User: The target is Nif11 domain-containing protein, with this sequence: MITRDTLASQLRDYLQRRITRAALVDWAEHAMMDEEFDNQDFETIREITGRLGLADVREFGLTWEDFEGYLSRLGYRAKVDVVQAS
The starting minibinder is: SDEKTIEELESLIDSYKERLKEKGLSKNEREVVETFLFIALLKLFFKLIKESGNKEEALKILEEMEDDFKDDEKDFDDDIKFEFREEIIEQ

Computed backbone of the complex, before any changes:
Amino acid sequence: MITRDTLASQLRDYLQRRITRAALVDWAEHAMMDEEFDNQDFETIREITGRLGLADVREFGLTWEDFEGYLSRLGYRAKVDVVQAS
Amino acid sequence: SDEKTIEELESLIDSYKERLKEKGLSKNEREVVETFLFIALLKLFFKLIKESGNKEEALKILEEMEDDFKDDEKDFDDDIKFEFREEIIEQ
């Protein structure tokens, strides 16, 4: 079952570079084919997961602001820390 | 990344269309399959334009999407239609 929390985990894993963009898109495609979407928050989960399915098309790539917005709609906040590399 | 080929996208689209013919799909299940059918058609459209330059076949895909989804009010529909028209004009 795809829930707001399983979806948010995929977004986080992508933003933290634990999975690639291709893996995120593949996950969204398999979720839509093989899993049920939680009736709670269904439209939000469907819309975001569907939009992830387009993320490998150049014209429909996603920005940081897009992911921040998706996480917010799923009940999460995203923060970026900029640290000195040296 | 491993993009699907034109043949793979066509096979996927056929699979989704067959799924939509099944009796017993719930309303939510139908909406999910329709969402991904639209996405697969969109990917096929851009691949036909960019890889093969086959404008005629790409226009058939656009007409199919307009016929199948013309009454849908999805947040990204307007952006997608704009990208379609720009891509056709540039080709």
């Amino acid at each position: 079952m795809i829930t707001r929390d399983t979806l948010a985990s995929q977004l986080r894993d992508y933003l933290q570079r634990r999975i690639t963009r291709a893996a995120l898109v593949d996950w969204a495609e398999h979720a839509m084919m093989d899993e049920e979407f939680d009736n709670q928050d269904f439209e939000t989960i469907r819309e975001i997961t569907g939009r992830l399915g387009l993320a490998d098309v150049r014209e429909f790539g996603l920005t940081w602001e897009d992911f921040e917005g998706y996480l917010s709609r799923l009940g999460y906040r995203a923060k970026v820390d900029v640290v000195q590399a040296s | 990344s491993d993009e699907k080929t034109i043949e793979e996208l066509e096979s996927l689209i056929d699979s989704y269309k067959e799924r939509l013919k099944e009796k017993g799909l719930s309303k939510n299940e139908r909406e999910v399959v329709e969402t991904f059918l639209f996405i697969a058609l969109l990917k096929l459209f851009f691949k036909l334009i960019k890889e093969s330059g086959n404008k005629e076949e790409a226009l058939k895909i656009l007409e199919e999407m307009e016929d199948d989804f013309k009454d849908d009010e999805k947040d990204f529909d307007d952006d997608i239609k704009f990208e379609f028209r720009e891509e056709i004009i540039e080709q």
Every structure and binding effect discussed here is a computer prediction; none of it has been measured in a laboratory. Take F46H first, in the binder's helix 2. What does it do?

Advisor: Predicted affinity is about the same, so the parent sequence stays as it is. The binder's Phe46 lies against the target's Val57, Glu59 and Phe60, while His46 keeps only Phe60. Histidine is still aromatic, which may be why the smaller contact surface costs little.

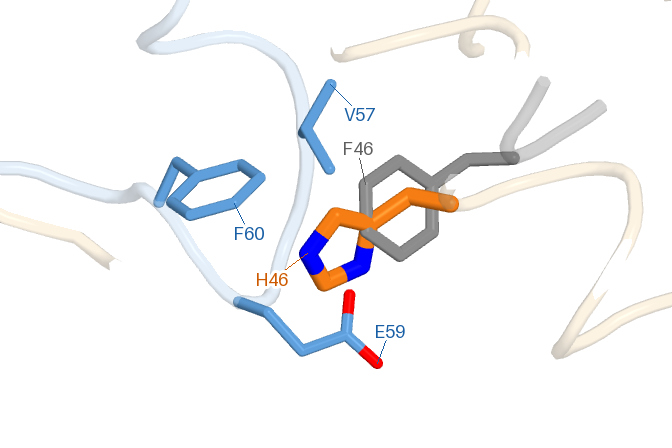
Close-up of F46H beside the target's Val57, Glu59 and Phe60, with the old side chain gray, the new one orange and the target blue. Here and below, any dashes link polar atoms that lie close in one sampled model; some don't hold up in repeat predictions, and the text doesn't count them.

User: Next is a pair, E31I in helix 2 and D77I in helix 4. How does this variant compare?

Advisor: Predicted affinity is higher, and both substitutions carry forward into the parent sequence. The binder's Glu31 forms a salt bridge with the target's Arg46, but it also sits near Glu43, which has the same charge, and against Phe42. Ile31 keeps the Phe42 contact and drops the charged ones. Position 77 has no steady target contact before or after. A plausible reading is that a greasy side chain suits Phe42 and escapes Glu43's repulsion, though the pair is not separated here.

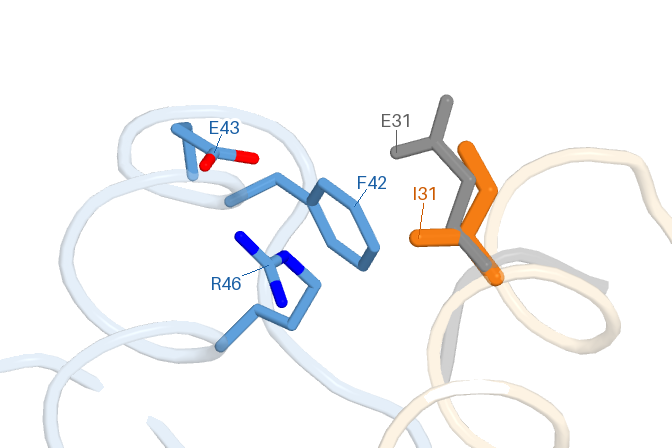
Close-up of E31I beside the target's Phe42, Glu43 and Arg46.

User: With those two in place, what about F36N, also in helix 2?

Advisor: This one has lower predicted affinity, and the parent sequence is unchanged. The binder's Phe36 reaches the target's Ala28, Glu29, Met32, Thr49 and Gly50. Asn36 holds on to Met32 alone, adding a hydrogen bond to its backbone. The whole pose shifts too, and Lys50 of the binder loses its salt bridge with the target's Glu59. Asparagine is probably too small and polar to replace phenylalanine on this largely nonpolar patch.

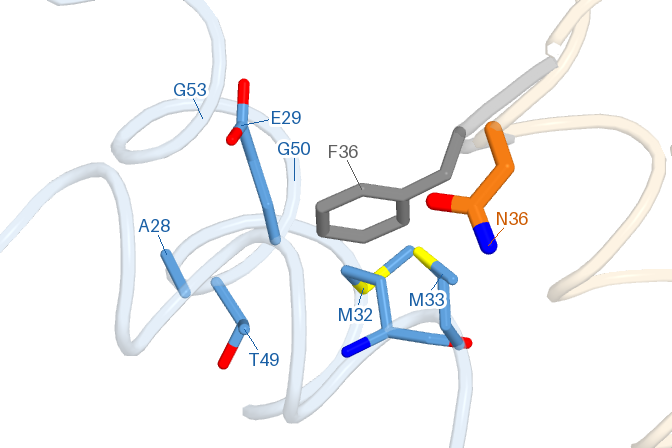
Close-up of F36N beside the target's Ala28, Glu29, Met32, Met33, Thr49, Gly50 and Gly53.

User: Now L12V in helix 1 together with I39E in helix 2?

Advisor: There is little to separate this variant from the parent sequence: predicted affinity is about the same, and neither substitution is kept. The binder's Leu12 only grazes the target's Glu29, and Val12 has no steady contact. Ile39 lies against Gly50 and Leu54, and Glu39 stays against both. Those retained contacts may explain why a charged residue is tolerated here, but with two changes at once, one could be masking the other.

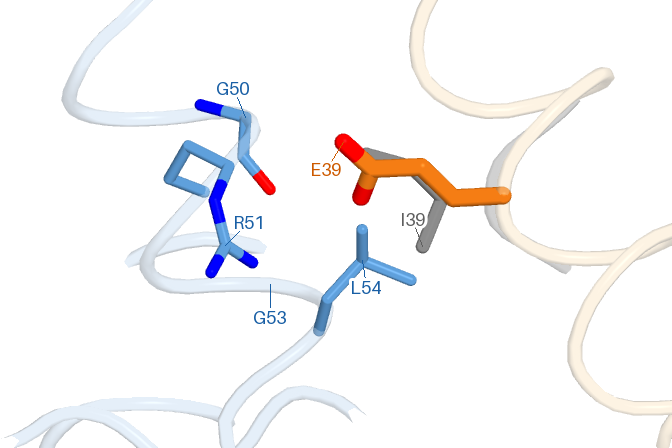
Close-up of I39E beside the target's Gly50, Arg51, Gly53 and Leu54.

User: Y16W is a single substitution in helix 1. What happens?

Advisor: Predicted affinity is higher, and Trp16 joins the parent sequence. The binder's Tyr16 touches the target's Met32 and Met33; Trp16 touches only Met33. Around it, the binder's Phe36 gains Met33 but gives up Ala28 and Thr49, and Ile39 gains Met32 as Val33 loses it. The contacts are reshuffled rather than clearly increased, so they don't fully explain the gain. Tryptophan's larger aromatic surface beside methionine is a reasonable guess.

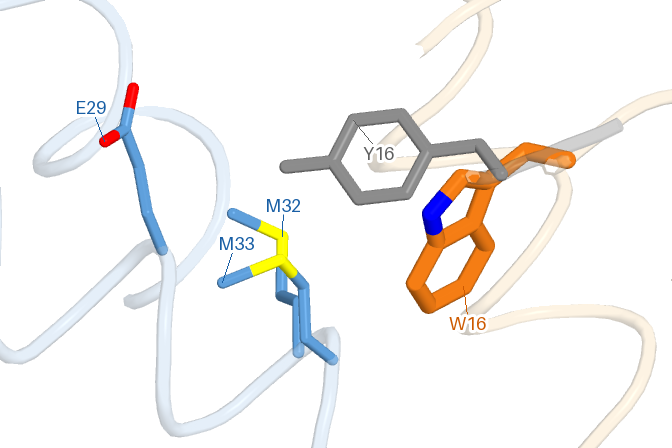
Close-up of Y16W beside the target's Glu29, Met32 and Met33.

User: What if E3P, in the loop before helix 1, is combined with F46L in helix 2?

Advisor: The pair gives lower predicted affinity and is not adopted. Position 3 has no steady target contact with either residue. At position 46, the binder's Phe lies against the target's Glu59 and Phe60, while Leu keeps only Phe60. Losing the aromatic ring may matter, since histidine alone at this position was roughly neutral, but the proline could also contribute.

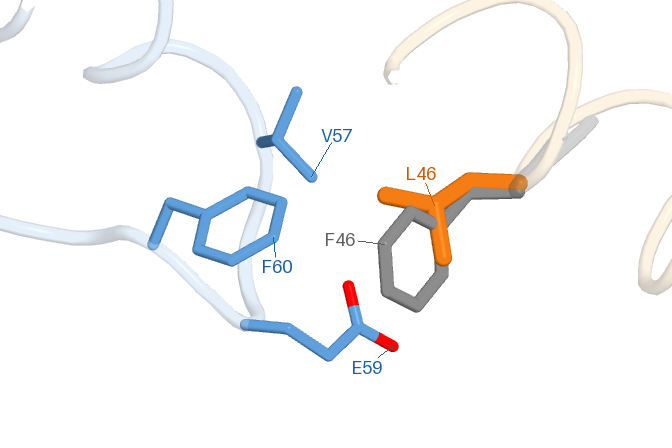
Close-up of F46L beside the target's Val57, Glu59 and Phe60.

User: And T35Q with F36L, neighbors in helix 2?

Advisor: Predicted affinity is essentially unchanged, and the parent sequence keeps Thr35 and Phe36. Thr35 of the binder hydrogen-bonds to the target's Arg46. Gln35 does too, adds a bond to Arg46's backbone, and also touches Met32 and Gly50. Leu36 keeps Phe36's contacts with Met32 and Met33 but not Glu29. The salt bridge between the binder's Lys50 and the target's Glu59 disappears. Leucine is still nonpolar, which may be why it fares differently from asparagine, although the longer glutamine could be compensating.

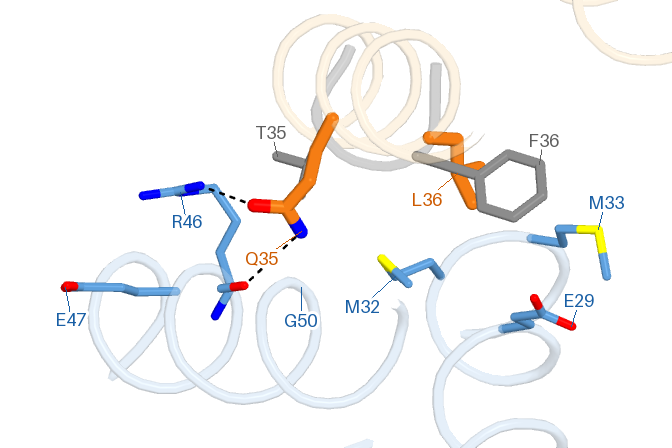
Close-up of T35Q and F36L beside the target's Glu29, Met32, Met33, Arg46, Glu47 and Gly50.

User: V32I adds just one methylene group in helix 2. Does that matter?

Advisor: In the predictions, very much: affinity is far lower, and Val32 stays. Yet the binder's Ile32 touches the same target residues as Val32, namely Met32, Phe37 and Phe42. The only listed loss is nearby, where the binder's Thr35 no longer rests against Arg46. The contacts do not account for so large a drop; crowding by the bulkier side chain is one possibility.

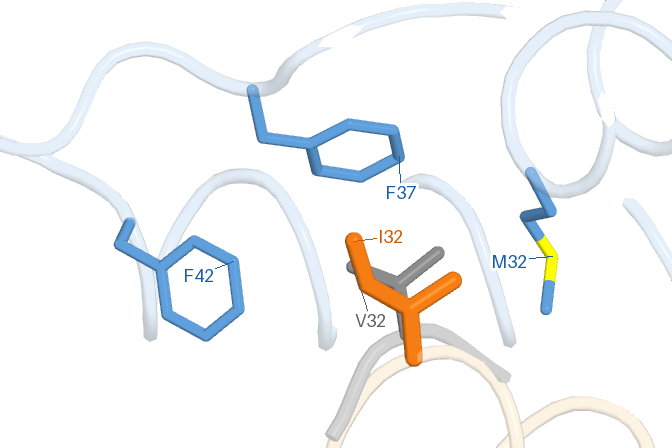
Close-up of V32I beside the target's Met32, Phe37 and Phe42.

User: Then T35V and K43R together, both in helix 2?

Advisor: Predicted affinity is far lower, and neither is kept. In the parent sequence, the binder's Thr35 hydrogen-bonds to the target's Arg46. Lys43 makes salt bridges with Glu29 and Asp56, and hydrogen-bonds to the backbone of Gly53. For the variant, the model gives no reliable placement, so its new contacts can't be described. Valine's side chain cannot hydrogen-bond, and arginine is bulkier than lysine despite sharing its charge; either change, or both, could be responsible.

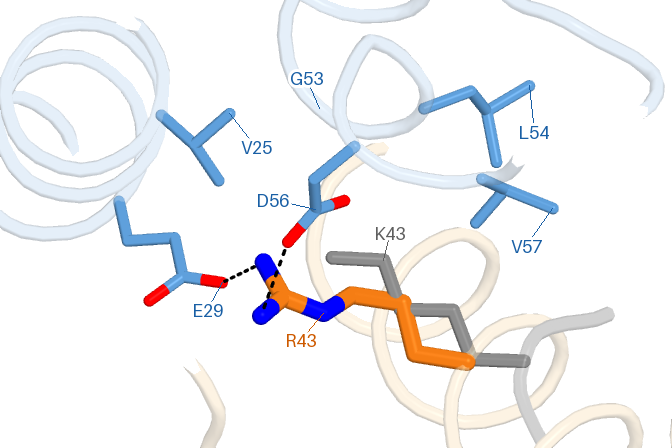
Close-up of K43R beside the target's Val25, Glu29, Gly53, Leu54, Asp56 and Val57.

User: What about L42I, again in helix 2?

Advisor: Predicted affinity is about the same, so Leu42 remains. The binder's Leu42 rests against the target's Leu54, and Ile42 touches both Leu54 and Phe60. Nearby, Arg19 of the binder loses a hydrogen bond to Met33's backbone. The two side chains are equal in size and equally greasy, which fits a neutral result.

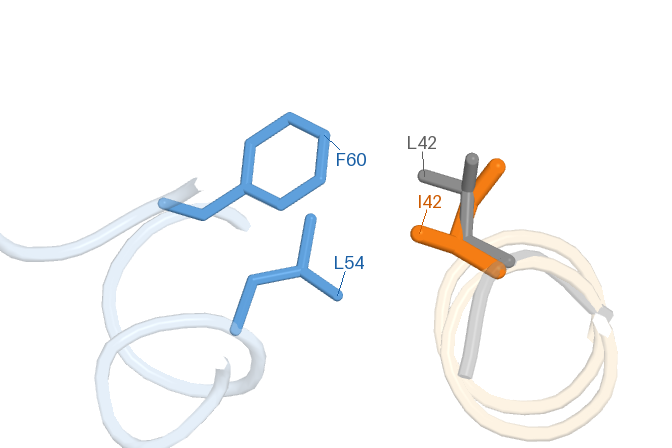
Close-up of L42I beside the target's Leu54 and Phe60.

User: Consider two charge reversals, E10K in helix 1 and K74D in a loop.

Advisor: This variant has far higher predicted affinity, and both substitutions enter the parent sequence. Position 10 has no steady target contact before or after. Lys74 of the binder has none either, but Asp74 forms a salt bridge with the target's Arg46, while sitting near the like-charged Glu43. Elsewhere, the binder's Leu12 now meets Met33, and Phe76 trades Phe60 for Arg46. An acidic partner for Arg46 is the likeliest visible reason, though E10K is not tested separately.

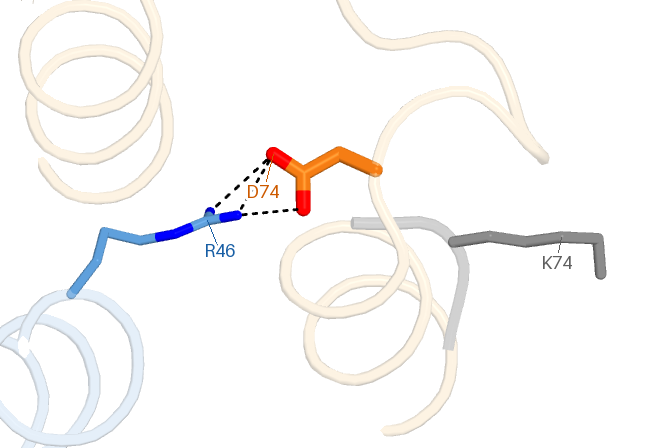
Close-up of K74D beside the target's Arg46, with the old binder laid onto the new pose.

User: On that background, how does V32I do when I39M accompanies it?

Advisor: Predicted affinity is lower, and the parent sequence keeps Val32 and Ile39. Ile32 of the binder holds the target's Met32, Phe37 and Phe42, and adds Arg46. Met39 keeps Met32 and Leu54 but exchanges Gly50 for Gly53, while the binder's Leu12 loses Met33. Contact changes this modest don't settle the matter. The result does agree with the earlier drop for V32I alone.

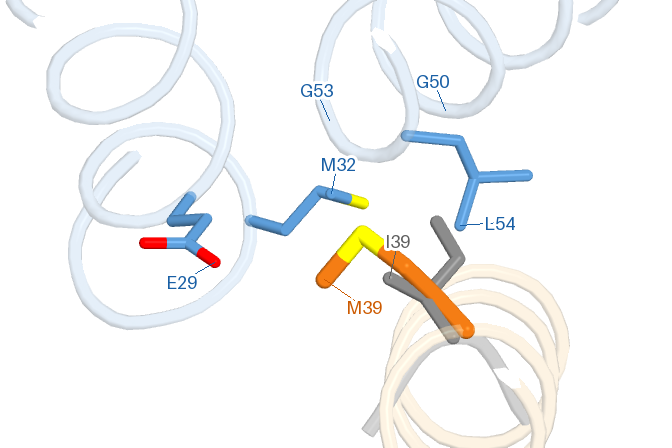
Close-up of I39M beside the target's Glu29, Met32, Gly50, Gly53 and Leu54.

User: And K4E, in the loop before helix 1, with F38A in helix 2?

Advisor: Predicted affinity is lower, and the pair is dropped. The binder's Lys4 forms a salt bridge with the target's Glu29; Glu4 instead places a like charge beside it. Position 38 touches nothing on the target in either case. The backbones of the binder's Ser1 and Asp2 gain hydrogen bonds to Glu29 and Asp56, but Leu12 loses Met33 and Leu42 loses Leu54. Repulsion at Glu29 probably contributes, though F38A may also play a part.

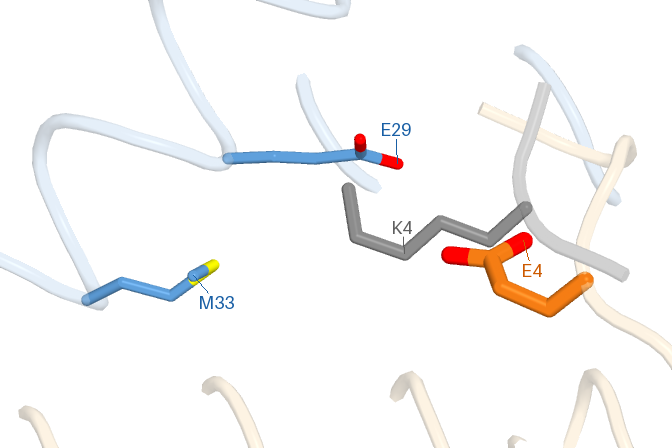
Close-up of K4E beside the target's Glu29 and Met33.

User: Try E51V in helix 2 plus I80L in helix 4.

Advisor: Predicted affinity is about the same, and the parent sequence stands. Position 51 has no steady target contact with either residue. The binder's Ile80 lies against the target's Leu54 and Phe60, whereas Leu80 keeps Leu54 and swaps Phe60 for Arg51. Isoleucine and leucine match in size and greasiness, so a small effect is unsurprising.

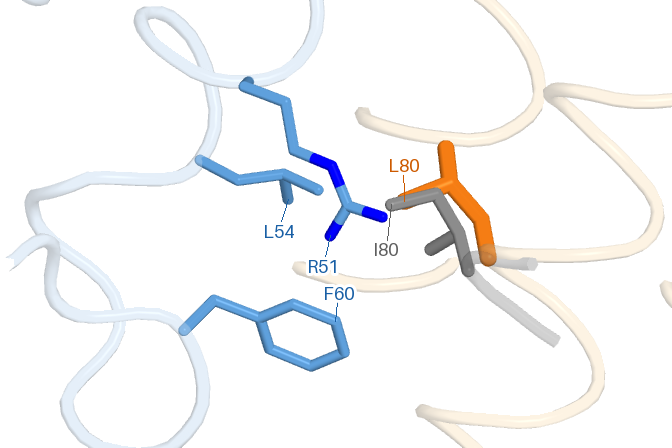
Close-up of I80L beside the target's Arg51, Leu54 and Phe60.

User: Methionine could go in at two places, L12M in helix 1 and F76M in helix 4. What then?

Advisor: Predicted affinity is lower, so Leu12 and Phe76 stay. Met12 of the binder only brushes the target's Met33, which Leu12 touches more fully. Phe76 lies along Arg46, Glu47, Gly50 and Arg51; Met76 loses Arg51. The binder's Ile39 also gives up Met32 and Gly50. Methionine lacks phenylalanine's flat aromatic face, which may weaken the contact with the arginines, but the two changes are not separated.

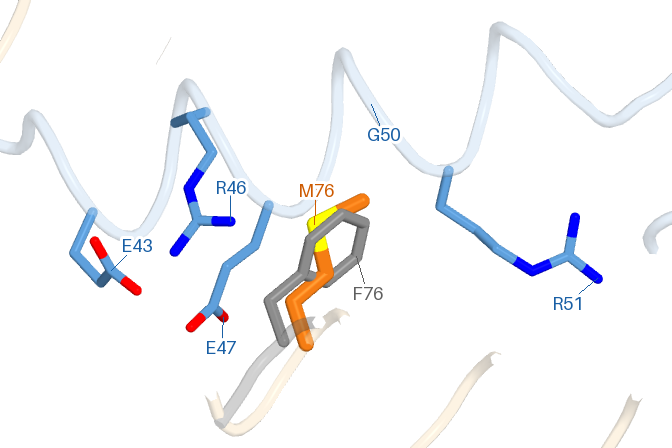
Close-up of F76M beside the target's Glu43, Arg46, Glu47, Gly50 and Arg51.

User: How about I39M in helix 2 with E87I in helix 4?

Advisor: Predicted affinity hardly moves, and neither is adopted. The binder's Met39 keeps the target's Met32 and Leu54, gains Glu29, and trades Gly50 for Gly53. Ile87 stays against Glu59 and adds Phe60, while the binder's Gln91 loses its hydrogen bond to Glu59. Gains and losses may roughly cancel. Methionine at 39 looks tolerable in this pairing.

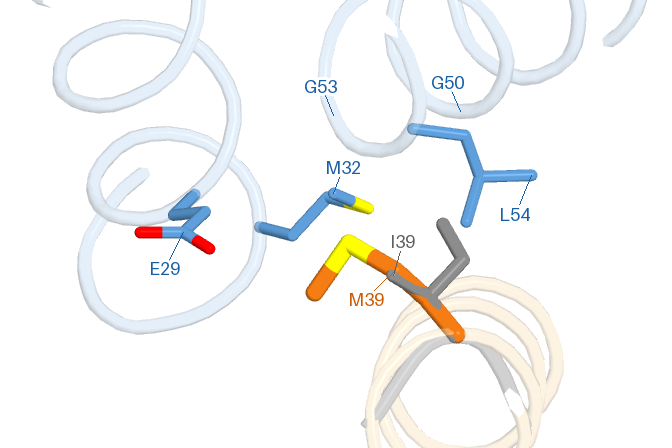
Close-up of I39M beside the target's Glu29, Met32, Gly50, Gly53 and Leu54.

User: What if position 31 returns to glutamate, I31E, alongside K50W, both in helix 2?

Advisor: Predicted affinity is far lower, and the parent sequence keeps Ile31 and Lys50. The binder's Glu31 regains a salt bridge with the target's Arg46, but Asp74 loses its own with that same arginine. Trp50 touches Arg58 and Glu59 and hydrogen-bonds to Glu59, replacing Lys50's salt bridge. Competition between two acids for Arg46 is a plausible cost, as is the lost lysine charge; the pair leaves their shares unknown.

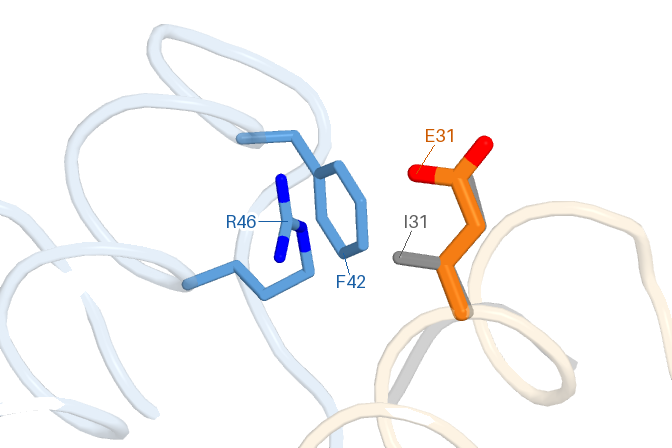
Close-up of I31E beside the target's Phe42 and Arg46.

User: Now E3L and K4L, side by side in the first loop?

Advisor: Predicted affinity is about the same, and Glu3 and Lys4 remain. Leu3 leaves behind a like-charge approach to the target's Asp56, and Leu4 gives up the salt bridge with Glu29. Neither leucine has steady contact, but the backbones of the binder's Ser1 and Asp2 gain hydrogen bonds to Glu29 and Asp56. Removing an unfavorable charge along with a favorable one may balance out.

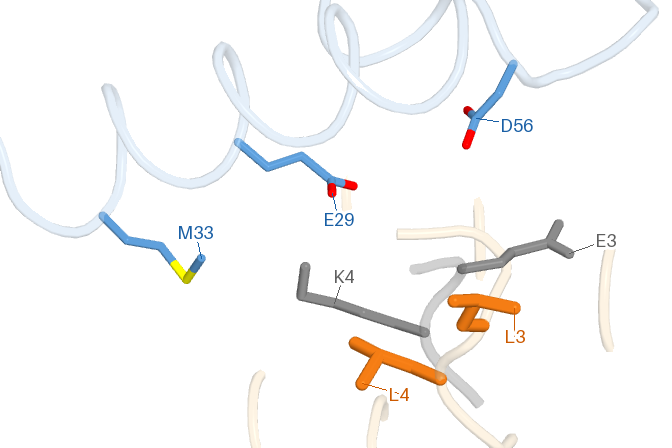
Close-up of E3L and K4L beside the target's Glu29, Met33 and Asp56.

User: And I31W with F46M, both in helix 2?

Advisor: Predicted affinity is lower, and neither is kept. The binder's Trp31 touches the target's Phe42 and Arg46, just as Ile31 does. Met46 only skims Val57 and Glu59, where Phe46 sits firmly. The binder's Leu12 also loses Met33, and Ile39 loses Met32 and Gly50. Weaker contact at position 46 may contribute, but tryptophan's bulk could too.

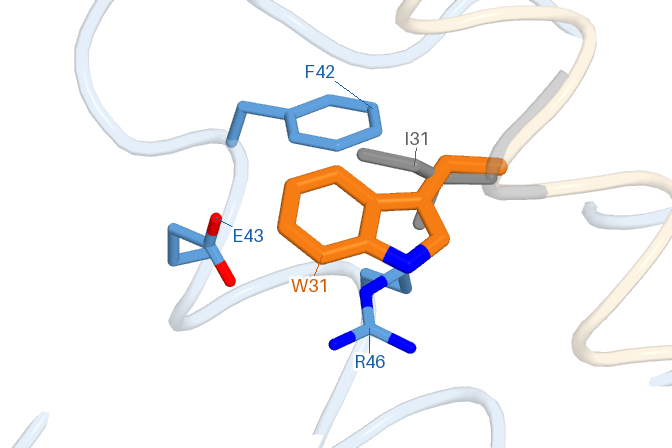
Close-up of I31W beside the target's Phe42, Glu43 and Arg46.

User: Which design is best overall, and what does this target want from a binder?

Advisor: The best is the parent sequence carrying E31I, D77I, Y16W, E10K and K74D, with far higher predicted affinity than the starting design: SDEKTIEELKSLIDSWKERLKEKGLSKNERIVVETFLFIALLKLFFKLIKESGNKEEALKILEEMEDDFKDDEDDFIDDIKFEFREEIIEQ

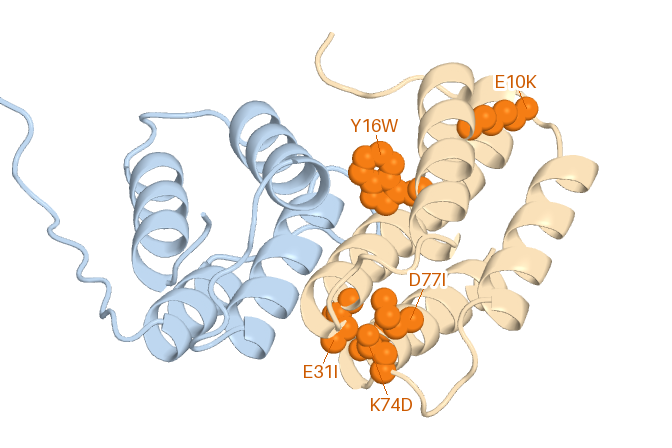
The whole final complex, with the target pale blue, the binder pale orange, and side chains that differ from the start as orange spheres.

The predictions favor a mostly nonpolar helix 2 framed by well-placed charges. At position 36, a greasy side chain suits the target's Met32 and Met33: asparagine lowers predicted affinity, while leucine is tolerated alongside T35Q. Position 32 favors valine, since isoleucine does worse both alone and in a pair. Position 31 favors isoleucine against Phe42 and Arg46, though every test there came with another change. Tryptophan at 16, beside Met33, is supported by a single substitution.

Charge should answer charge. Asp74 suits Arg46, with the caveat that it arrived with E10K. Lys43 faces Glu29 and Asp56, and Lys50 faces Glu59; both are sensible to keep, though their replacements were tested only in pairs. At position 4, avoid an acid near Glu29; losing the lysine seems tolerable when Glu3 goes too.

Aromatic residues look useful at 46 and 76. Histidine at 46 is neutral, while leucine and methionine there, and methionine at 76, appear only in weaker pairs. Positions 42 and 80 accept either leucine or isoleucine, the latter judged alongside E51V. Position 39 seems forgiving, but its evidence comes entirely from paired changes.